# Mutating a nanobody against a GreA/GreB C-terminal domain protein

The target is the transcription elongation factor GreA/GreB C-terminal domain-containing protein from a Chloroflexota bacterium.

Target sequence, possibly one domain of the protein: MTTIVCDRDTVKVGSRVRVLFSDGEEEYTIVGVEDADAVSRRISMESPLAVALLGHGAGEQVKVRAPGGLRAVTILDIASIY

Starting nanobody, numbered sequentially along its chain: QVQLVESGGGLVQAGGSLTLSCVASGRTSSIDAMGWFRQAPGKEREFVAAIDLIDGSTNYADSVKGRFTISRDDAKNTVYLQMNSLKPEETAVYYCAAQNPFGNPDRANDYAYWGQGTQVTVSS

All structures and changes in binding described here are computed predictions, not measurements.

## Y111->D

Q: What happens when Y111->D puts an acid in the binder's CDR3?

A: The mutation is predicted to be deleterious. Y111 only grazes target loop residues A38 and V39, yet with aspartate there the binder cannot be placed confidently. Such light contacts do not explain the loss. The starting design remains the incumbent.

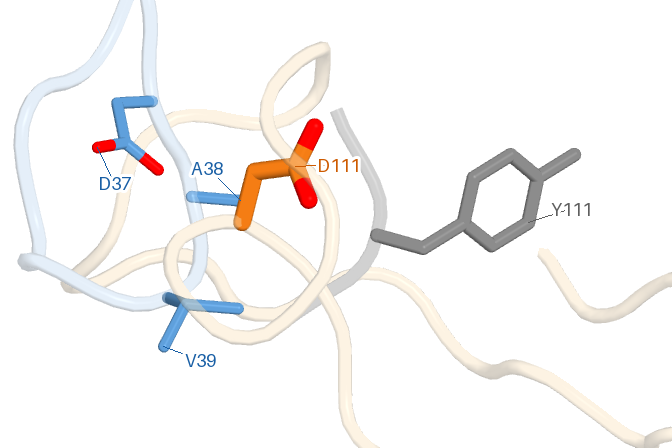
Y111->D, laid onto the earlier design's pose, with the old side chain gray, the new one orange and target D37, A38 and V39 blue. Each close-up shows one of several predicted models, with close polar atoms joined by dashes; the text follows the consensus of the predictions, so the two can differ.

## S30->W

Q: How does S30->W, a much larger side chain in CDR1, compare with the start?

A: It is superior by the score and becomes the incumbent. Serine hardly reaches target R71, whereas tryptophan lies against target F21, D23 and E26 and hydrogen-bonds to D23. The broad indole probably covers surface that serine leaves exposed. Binder Q1 also gains a hydrogen bond to target E26, while binder R27 loses its contact with target G24 and its bond to the D23 backbone.

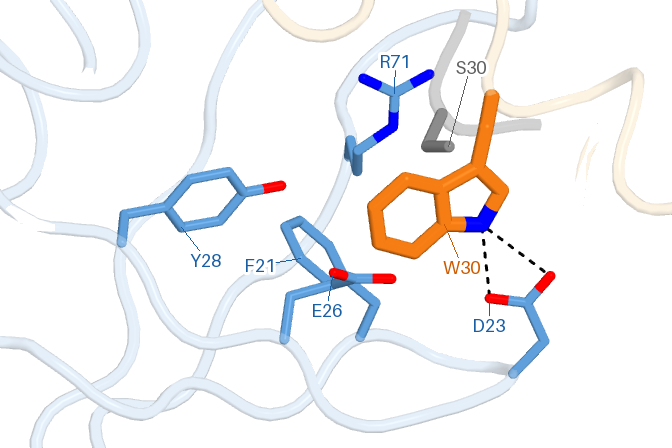
S30->W with target F21, D23, E26, Y28 and R71.

## I31->V/L53->I

Q: With W30 carried forward, what comes of the conservative pair I31->V/L53->I in CDR1 and CDR2?

A: This candidate is inferior by the score and is dropped. Binder position 31 brushes target P67 before and after, and position 53 goes from brushing that proline to resting against it. The contacts offer no clear reason for the decline.

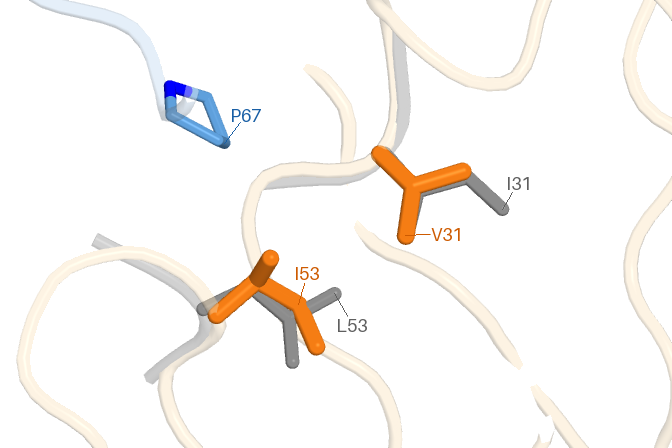
I31->V/L53->I beside target P67.

## D32->P

Q: What is the effect of D32->P in CDR1?

A: It is predicted to be deleterious. Binder D32 forms a salt bridge with R71 on a target strand, while proline has no charge and only skims target P67. Binder W30 gains contact with target A66 and V73, but this apparently does not repay the lost charge pair or the constraint that proline puts on the loop.

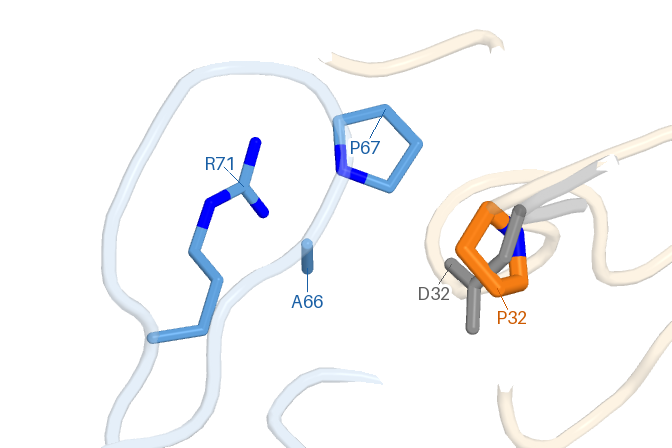
D32->P with target A66, P67 and R71.

## P101->I/Y113->H

Q: How does the CDR3 pair P101->I/Y113->H fare?

A: By the score, it is inferior to the incumbent. Binder P101 sits against target Y28, I43 and L49, and isoleucine keeps only Y28 and L49. Histidine loses the faint contact of Y113 with target R41, and the bond from binder Q1 to target E26 disappears. Neither mutation can be blamed separately.

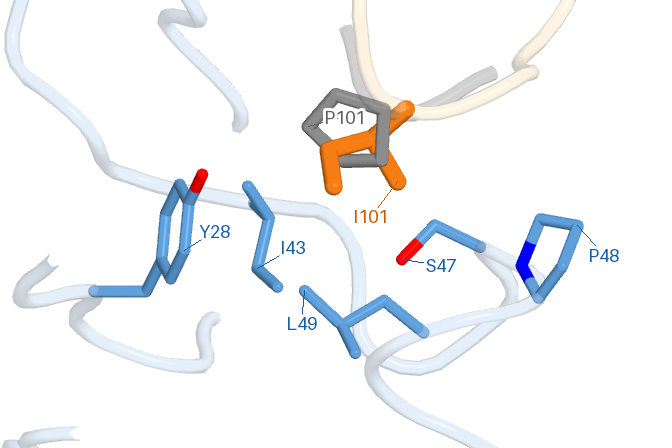
P101->I with target Y28, I43, S47, P48 and L49.

## R27->H/N109->I

Q: What follows from R27->H/N109->I, which alters CDR1 and CDR3 together?

A: The pair is predicted to be strongly deleterious. In the incumbent, R27 makes salt bridges with target D23 and E26, and the N109 backbone hydrogen-bonds to the backbone of target A38. The candidate has no reliable modelled position on the target. Losing the positive charge plausibly contributes, though the two effects are not separated here.

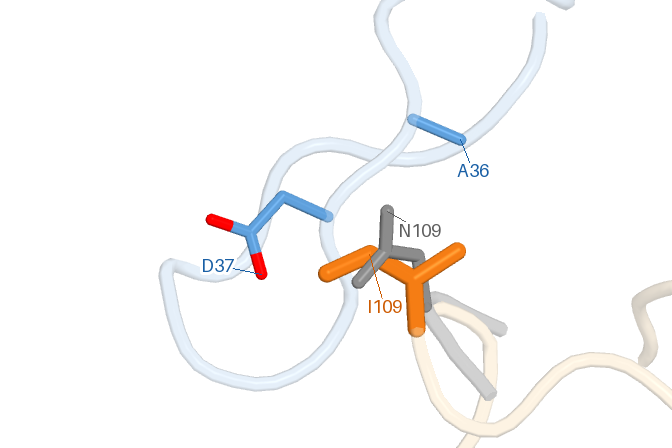
N109->I near target A36 and D37.

## D32->Y

Q: How does an aromatic ring, introduced by D32->Y, affect CDR1?

A: The candidate is inferior by the score. Tyrosine cannot reproduce the salt bridge from binder D32 to target R71, and the modelled complex becomes uncertain. As with proline, loss of that charge pair is a reasonable explanation in this incumbent.

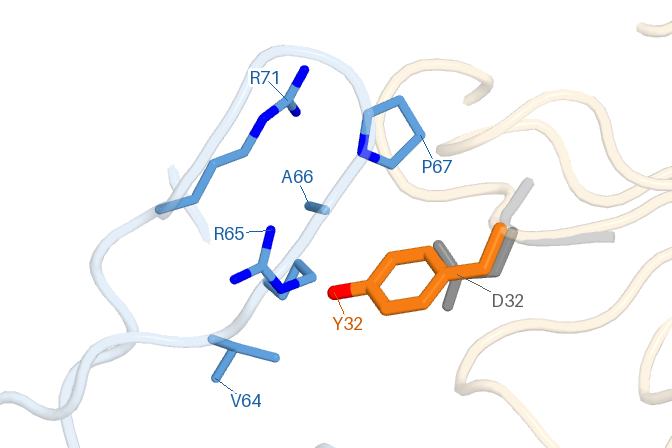
D32->Y with target V64, R65, A66, P67 and R71.

## R27->K

Q: R27->K swaps one positive CDR1 side chain for another. What is the result?

A: The swap is predicted to be deleterious. Arginine pairs with target D23 and E26, but lysine makes only glancing contact along the stretch from D23 to E26. Binder Q1 also loses its bond to target E26. Charge alone seems insufficient, perhaps because arginine's wide guanidinium group spans two acids more easily than a single amine does.

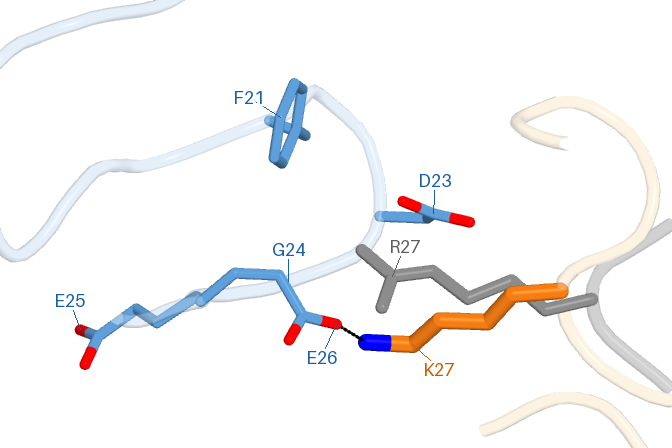
R27->K with target F21, D23, G24, E25 and E26.

## L53->I

Q: What does the CDR2 mutation L53->I do on its own?

A: It is inferior by the score. Leucine lightly touches target P67, whereas isoleucine here has no lasting target contact, and the bond from binder Q1 to target E26 is lost. I53 does rest on P67 in the earlier, also inferior, pair, so that contact is a poor explanation.

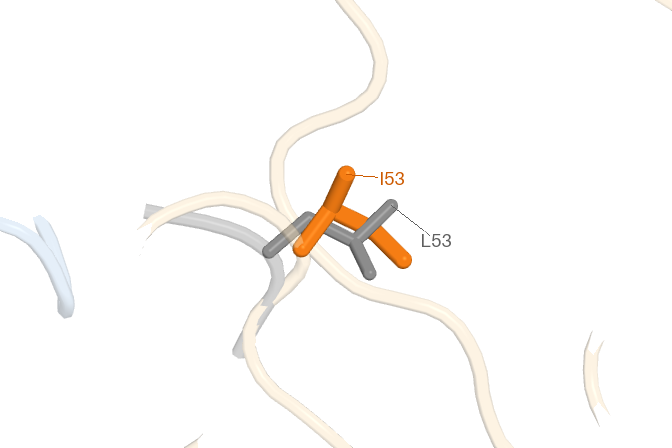
L53->I, with the old binder laid onto the new pose and no target residue close enough to draw.

## R27->H

Q: How does R27->H perform when binder N109 is left unchanged?

A: The single mutation is predicted to be deleterious. The salt bridges to target D23 and E26 vanish, histidine finds no steady partner, and binder Q1 no longer bonds to E26. Being shorter and mostly uncharged, histidine is probably ill suited to this acidic patch. The drop is smaller than for R27->H/N109->I, suggesting that N109->I adds a cost in that pair.

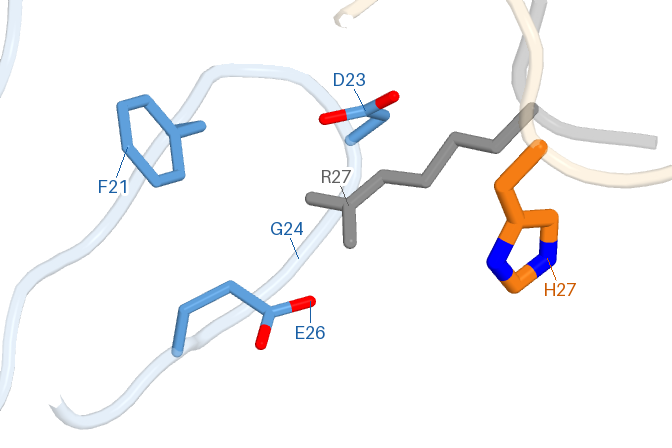
R27->H with target F21, D23, G24 and E26.

## W30->I/P101->F

Q: W30->I/P101->F removes an aromatic side chain from CDR1 and adds one to CDR3. How does it compare?

A: The score marks it as inferior. Isoleucine gives up the packing and hydrogen bond of W30, only grazing target D23 and R71. Phenylalanine keeps the contacts of P101 with target Y28 and L49 and trades I43 for F21. Binder S29 gains a hydrogen bond to target D23, while binder Q1 loses its bond to E26. The missing indole is a likely cost, but it is not isolated here.

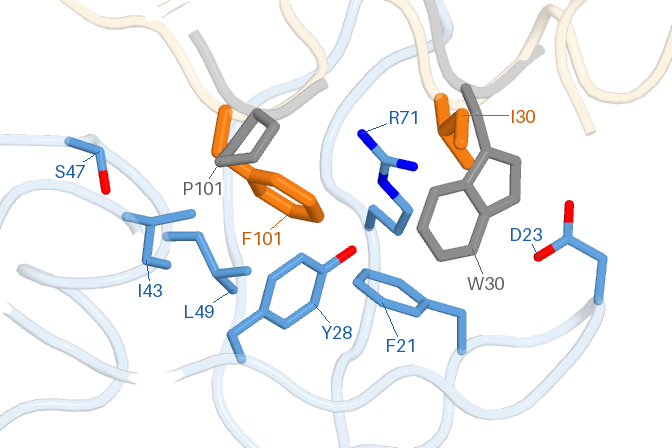
W30->I/P101->F with target F21, D23, Y28, I43, L49 and R71.

## P101->L

Q: What happens with P101->L alone in CDR3?

A: It is predicted to be beneficial and joins W30 in the new incumbent. Where proline lies against target Y28, I43 and L49, leucine contacts L49, V64 and A66 and makes a backbone-to-backbone hydrogen bond with L49. Unlike proline, leucine has a backbone NH and an extended hydrophobic side chain, and this combination may suit the site.

The binder's CDR1 also gains hydrogen bonds, from R27 to the backbone of target D23, from S29 to D23 and from W30 to target S22. These gains apparently outweigh losing the salt bridge from binder D32 to target R71 and the contact of binder F102 with target P48.

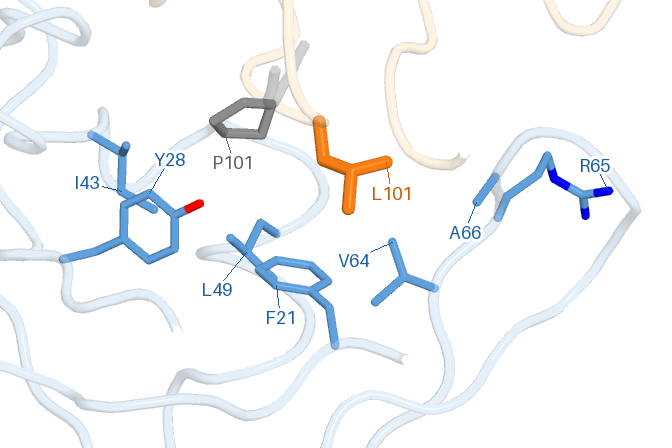
P101->L with target F21, Y28, I43, L49, V64 and A66.

## Y111->V

Q: How does the incumbent carrying W30 and L101 respond to Y111->V in CDR3?

A: The candidate is far inferior by the score. Both side chains merely skim target A38 and V39, and the losses appear elsewhere. Binder D32, N100 and L101 lose their contacts with target P67, Y28 and A66, respectively. Together with the aspartate result, this suggests that Y111 supports the shape of the binding loops.

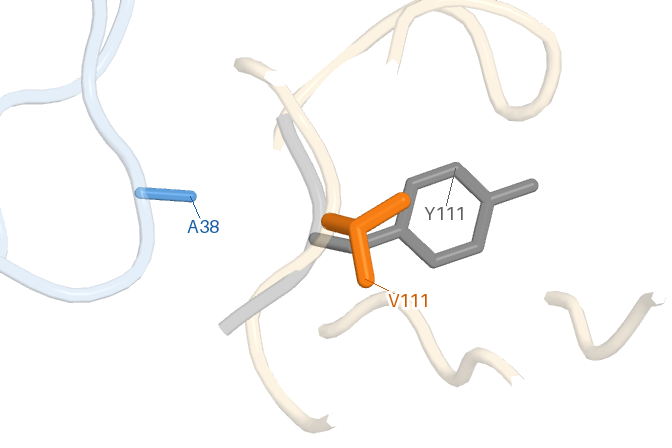
Y111->V beside target A38.

## D32->I/F102->L

Q: What comes of placing aliphatic side chains in CDR1 and CDR3 with D32->I/F102->L?

A: A strongly deleterious effect is predicted. In the incumbent, D32 rests on target P67, and F102 on target Y28, A38 and I43. The candidate yields no trustworthy arrangement of the complex, so neither its new contacts nor each mutation's share of the loss can be read.

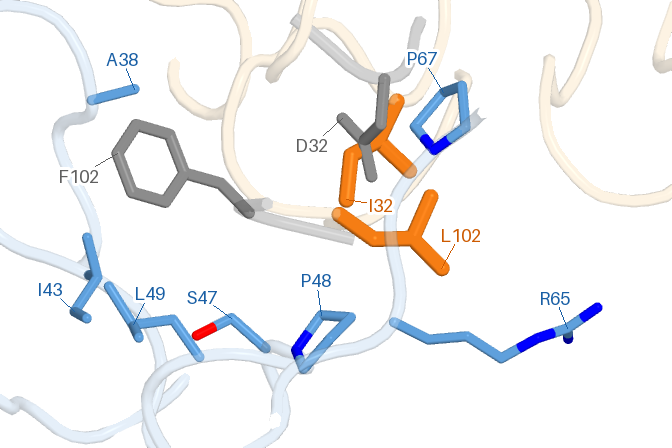
D32->I/F102->L with target A38, I43, P48, L49, R65 and P67.

## D32->Y/A112->F

Q: How does D32->Y/A112->F, which adds rings to CDR1 and CDR3, turn out?

A: It is far inferior to the incumbent by the score. Binder D32 and A112 sit against target P67 and A38, respectively, and after both are enlarged the binder's placement is uncertain. Crowding is a possible cause, although A112->F is not tested alone.

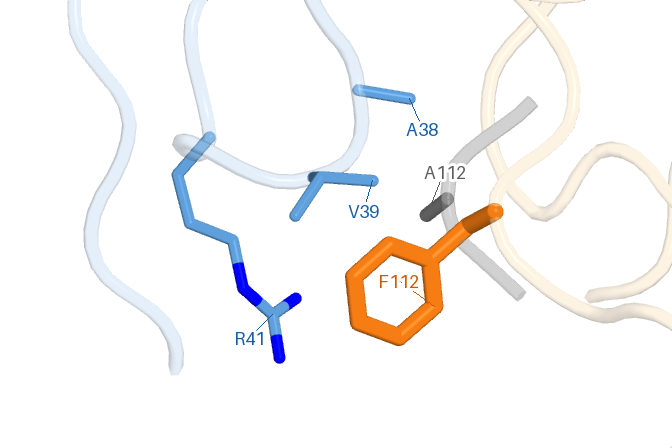
A112->F with target A38, V39 and R41.

## R27->Y

Q: What does R27->Y in CDR1 do to the design?

A: It is predicted to be strongly deleterious. Arginine now lies against target D23 and G24, bonds to the D23 backbone and forms salt bridges with D23 and E26. With tyrosine, no dependable binding geometry emerges. The lysine, histidine and tyrosine results all suggest that this patch favors both the charge and the shape of arginine.

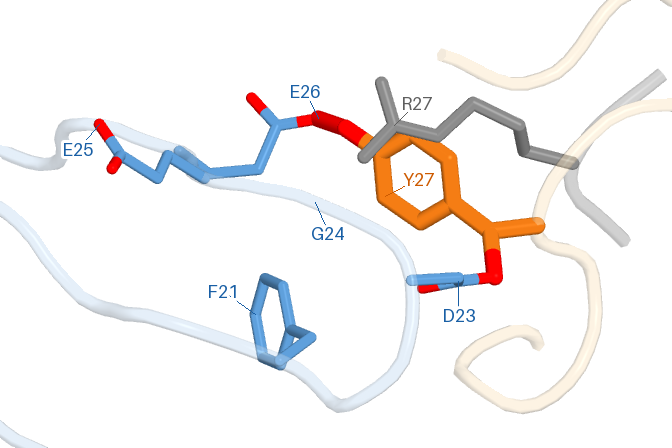
R27->Y with target F21, D23, G24, E25 and E26.

## N100->F/F102->N

Q: N100->F/F102->N exchanges the CDR3 residues flanking L101. How does it fare?

A: The exchange is superior by the score and is carried forward as the incumbent. Binder position 100 trades a hydrogen bond to target Y28 for packing against target F21. Position 102 gives up close contact with target Y28, A38 and I43, and only brushes A38, I43, S44, S47 and P48. Binder S29 loses its bond to target D23. An aromatic ring may be more useful beside F21, but the credit belongs to the pair.

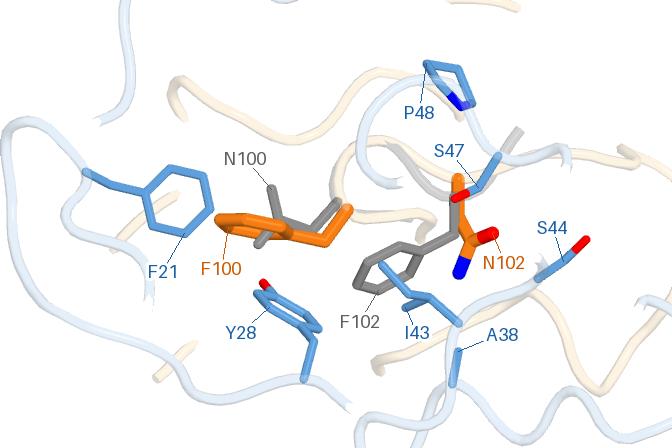
N100->F/F102->N with target F21, Y28, A38, I43, S44, S47 and P48.

## L53->R

Q: What is the effect of adding a positive charge to CDR2 with L53->R?

A: The mutation is predicted to be neutral, and the incumbent stays. L53 has no persistent target contact in this design, and arginine only just reaches target P67. Neither side chain appears to contribute much to the interface.

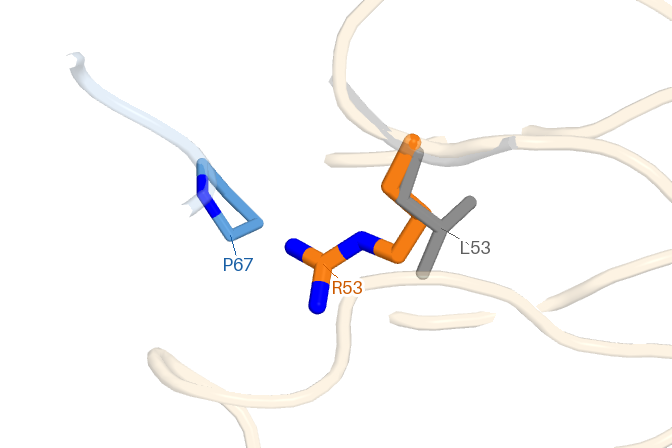
L53->R beside target P67.

## D32->S/D110->N

Q: What happens when D32->S/D110->N removes an acid from both CDR1 and CDR3?

A: The candidate is about level with the incumbent by the score and is not adopted. Binder D32 grazes target P48 and P67, and serine grazes only P67. Position 110 touches target A36 and A38 lightly either way, while binder S29 loses a hydrogen bond to target R71. Neither aspartate forms a salt bridge with the target in this incumbent, which may explain the tolerance.

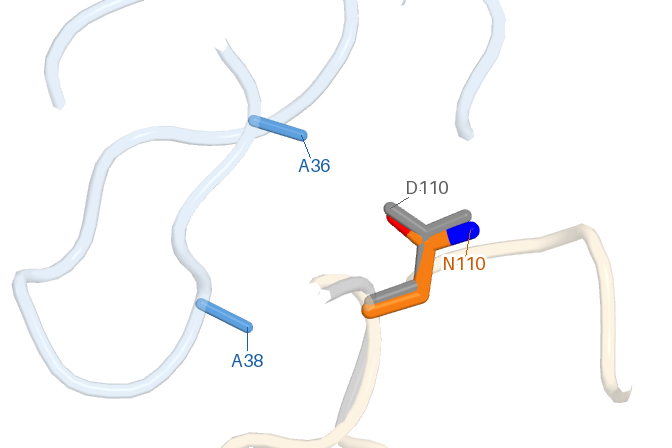
D110->N with target A36 and A38.

## The resulting design

The best design overall carries S30->W/N100->F/P101->L/F102->N. It is far superior to the start by the score, and its interface is predicted with confidence.

Final sequence: QVQLVESGGGLVQAGGSLTLSCVASGRTSWIDAMGWFRQAPGKEREFVAAIDLIDGSTNYADSVKGRFTISRDDAKNTVYLQMNSLKPEETAVYYCAAQFLNGNPDRANDYAYWGQGTQVTVSS

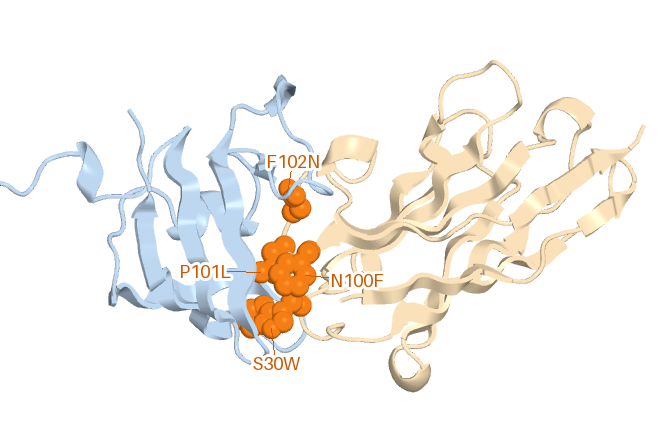
The whole final complex, with the target pale blue, the binder pale orange and the side chains that differ from the start as orange spheres.

## What this target wants from a binder

The predictions favor large hydrophobic side chains gathered around target F21. Binder W30 covers target F21, A66, R71 and V73 and hydrogen-bonds to S22. Binder L101 meets target F21, L49, V64 and A66 and bonds to the L49 backbone. Binder F100, favored together with N102, also rests on F21. Beside this cluster, the predictions favor arginine at binder position 27 to pair with target D23 and E26.

Unchanged residues complete the modelled interface. Binder S29 hydrogen-bonds to target R71, and the aliphatic I54 lies along target R65, A66 and P67. In CDR3, R107 and N109 bond to the backbones of target V33 and A38, respectively, the small A112 sits against A38, and Y113 bonds to target R41.

The predictions argue against replacing binder R27, even with lysine, and against aspartate or valine in place of Y111, despite its slight target contact. They also disfavor isoleucine at binder position 53, and proline or tyrosine at position 32 where D32 pairs with target R71. Serine at 32 is tolerated alongside D110->N once that salt bridge is gone, so each position is best judged by its contacts in the current design.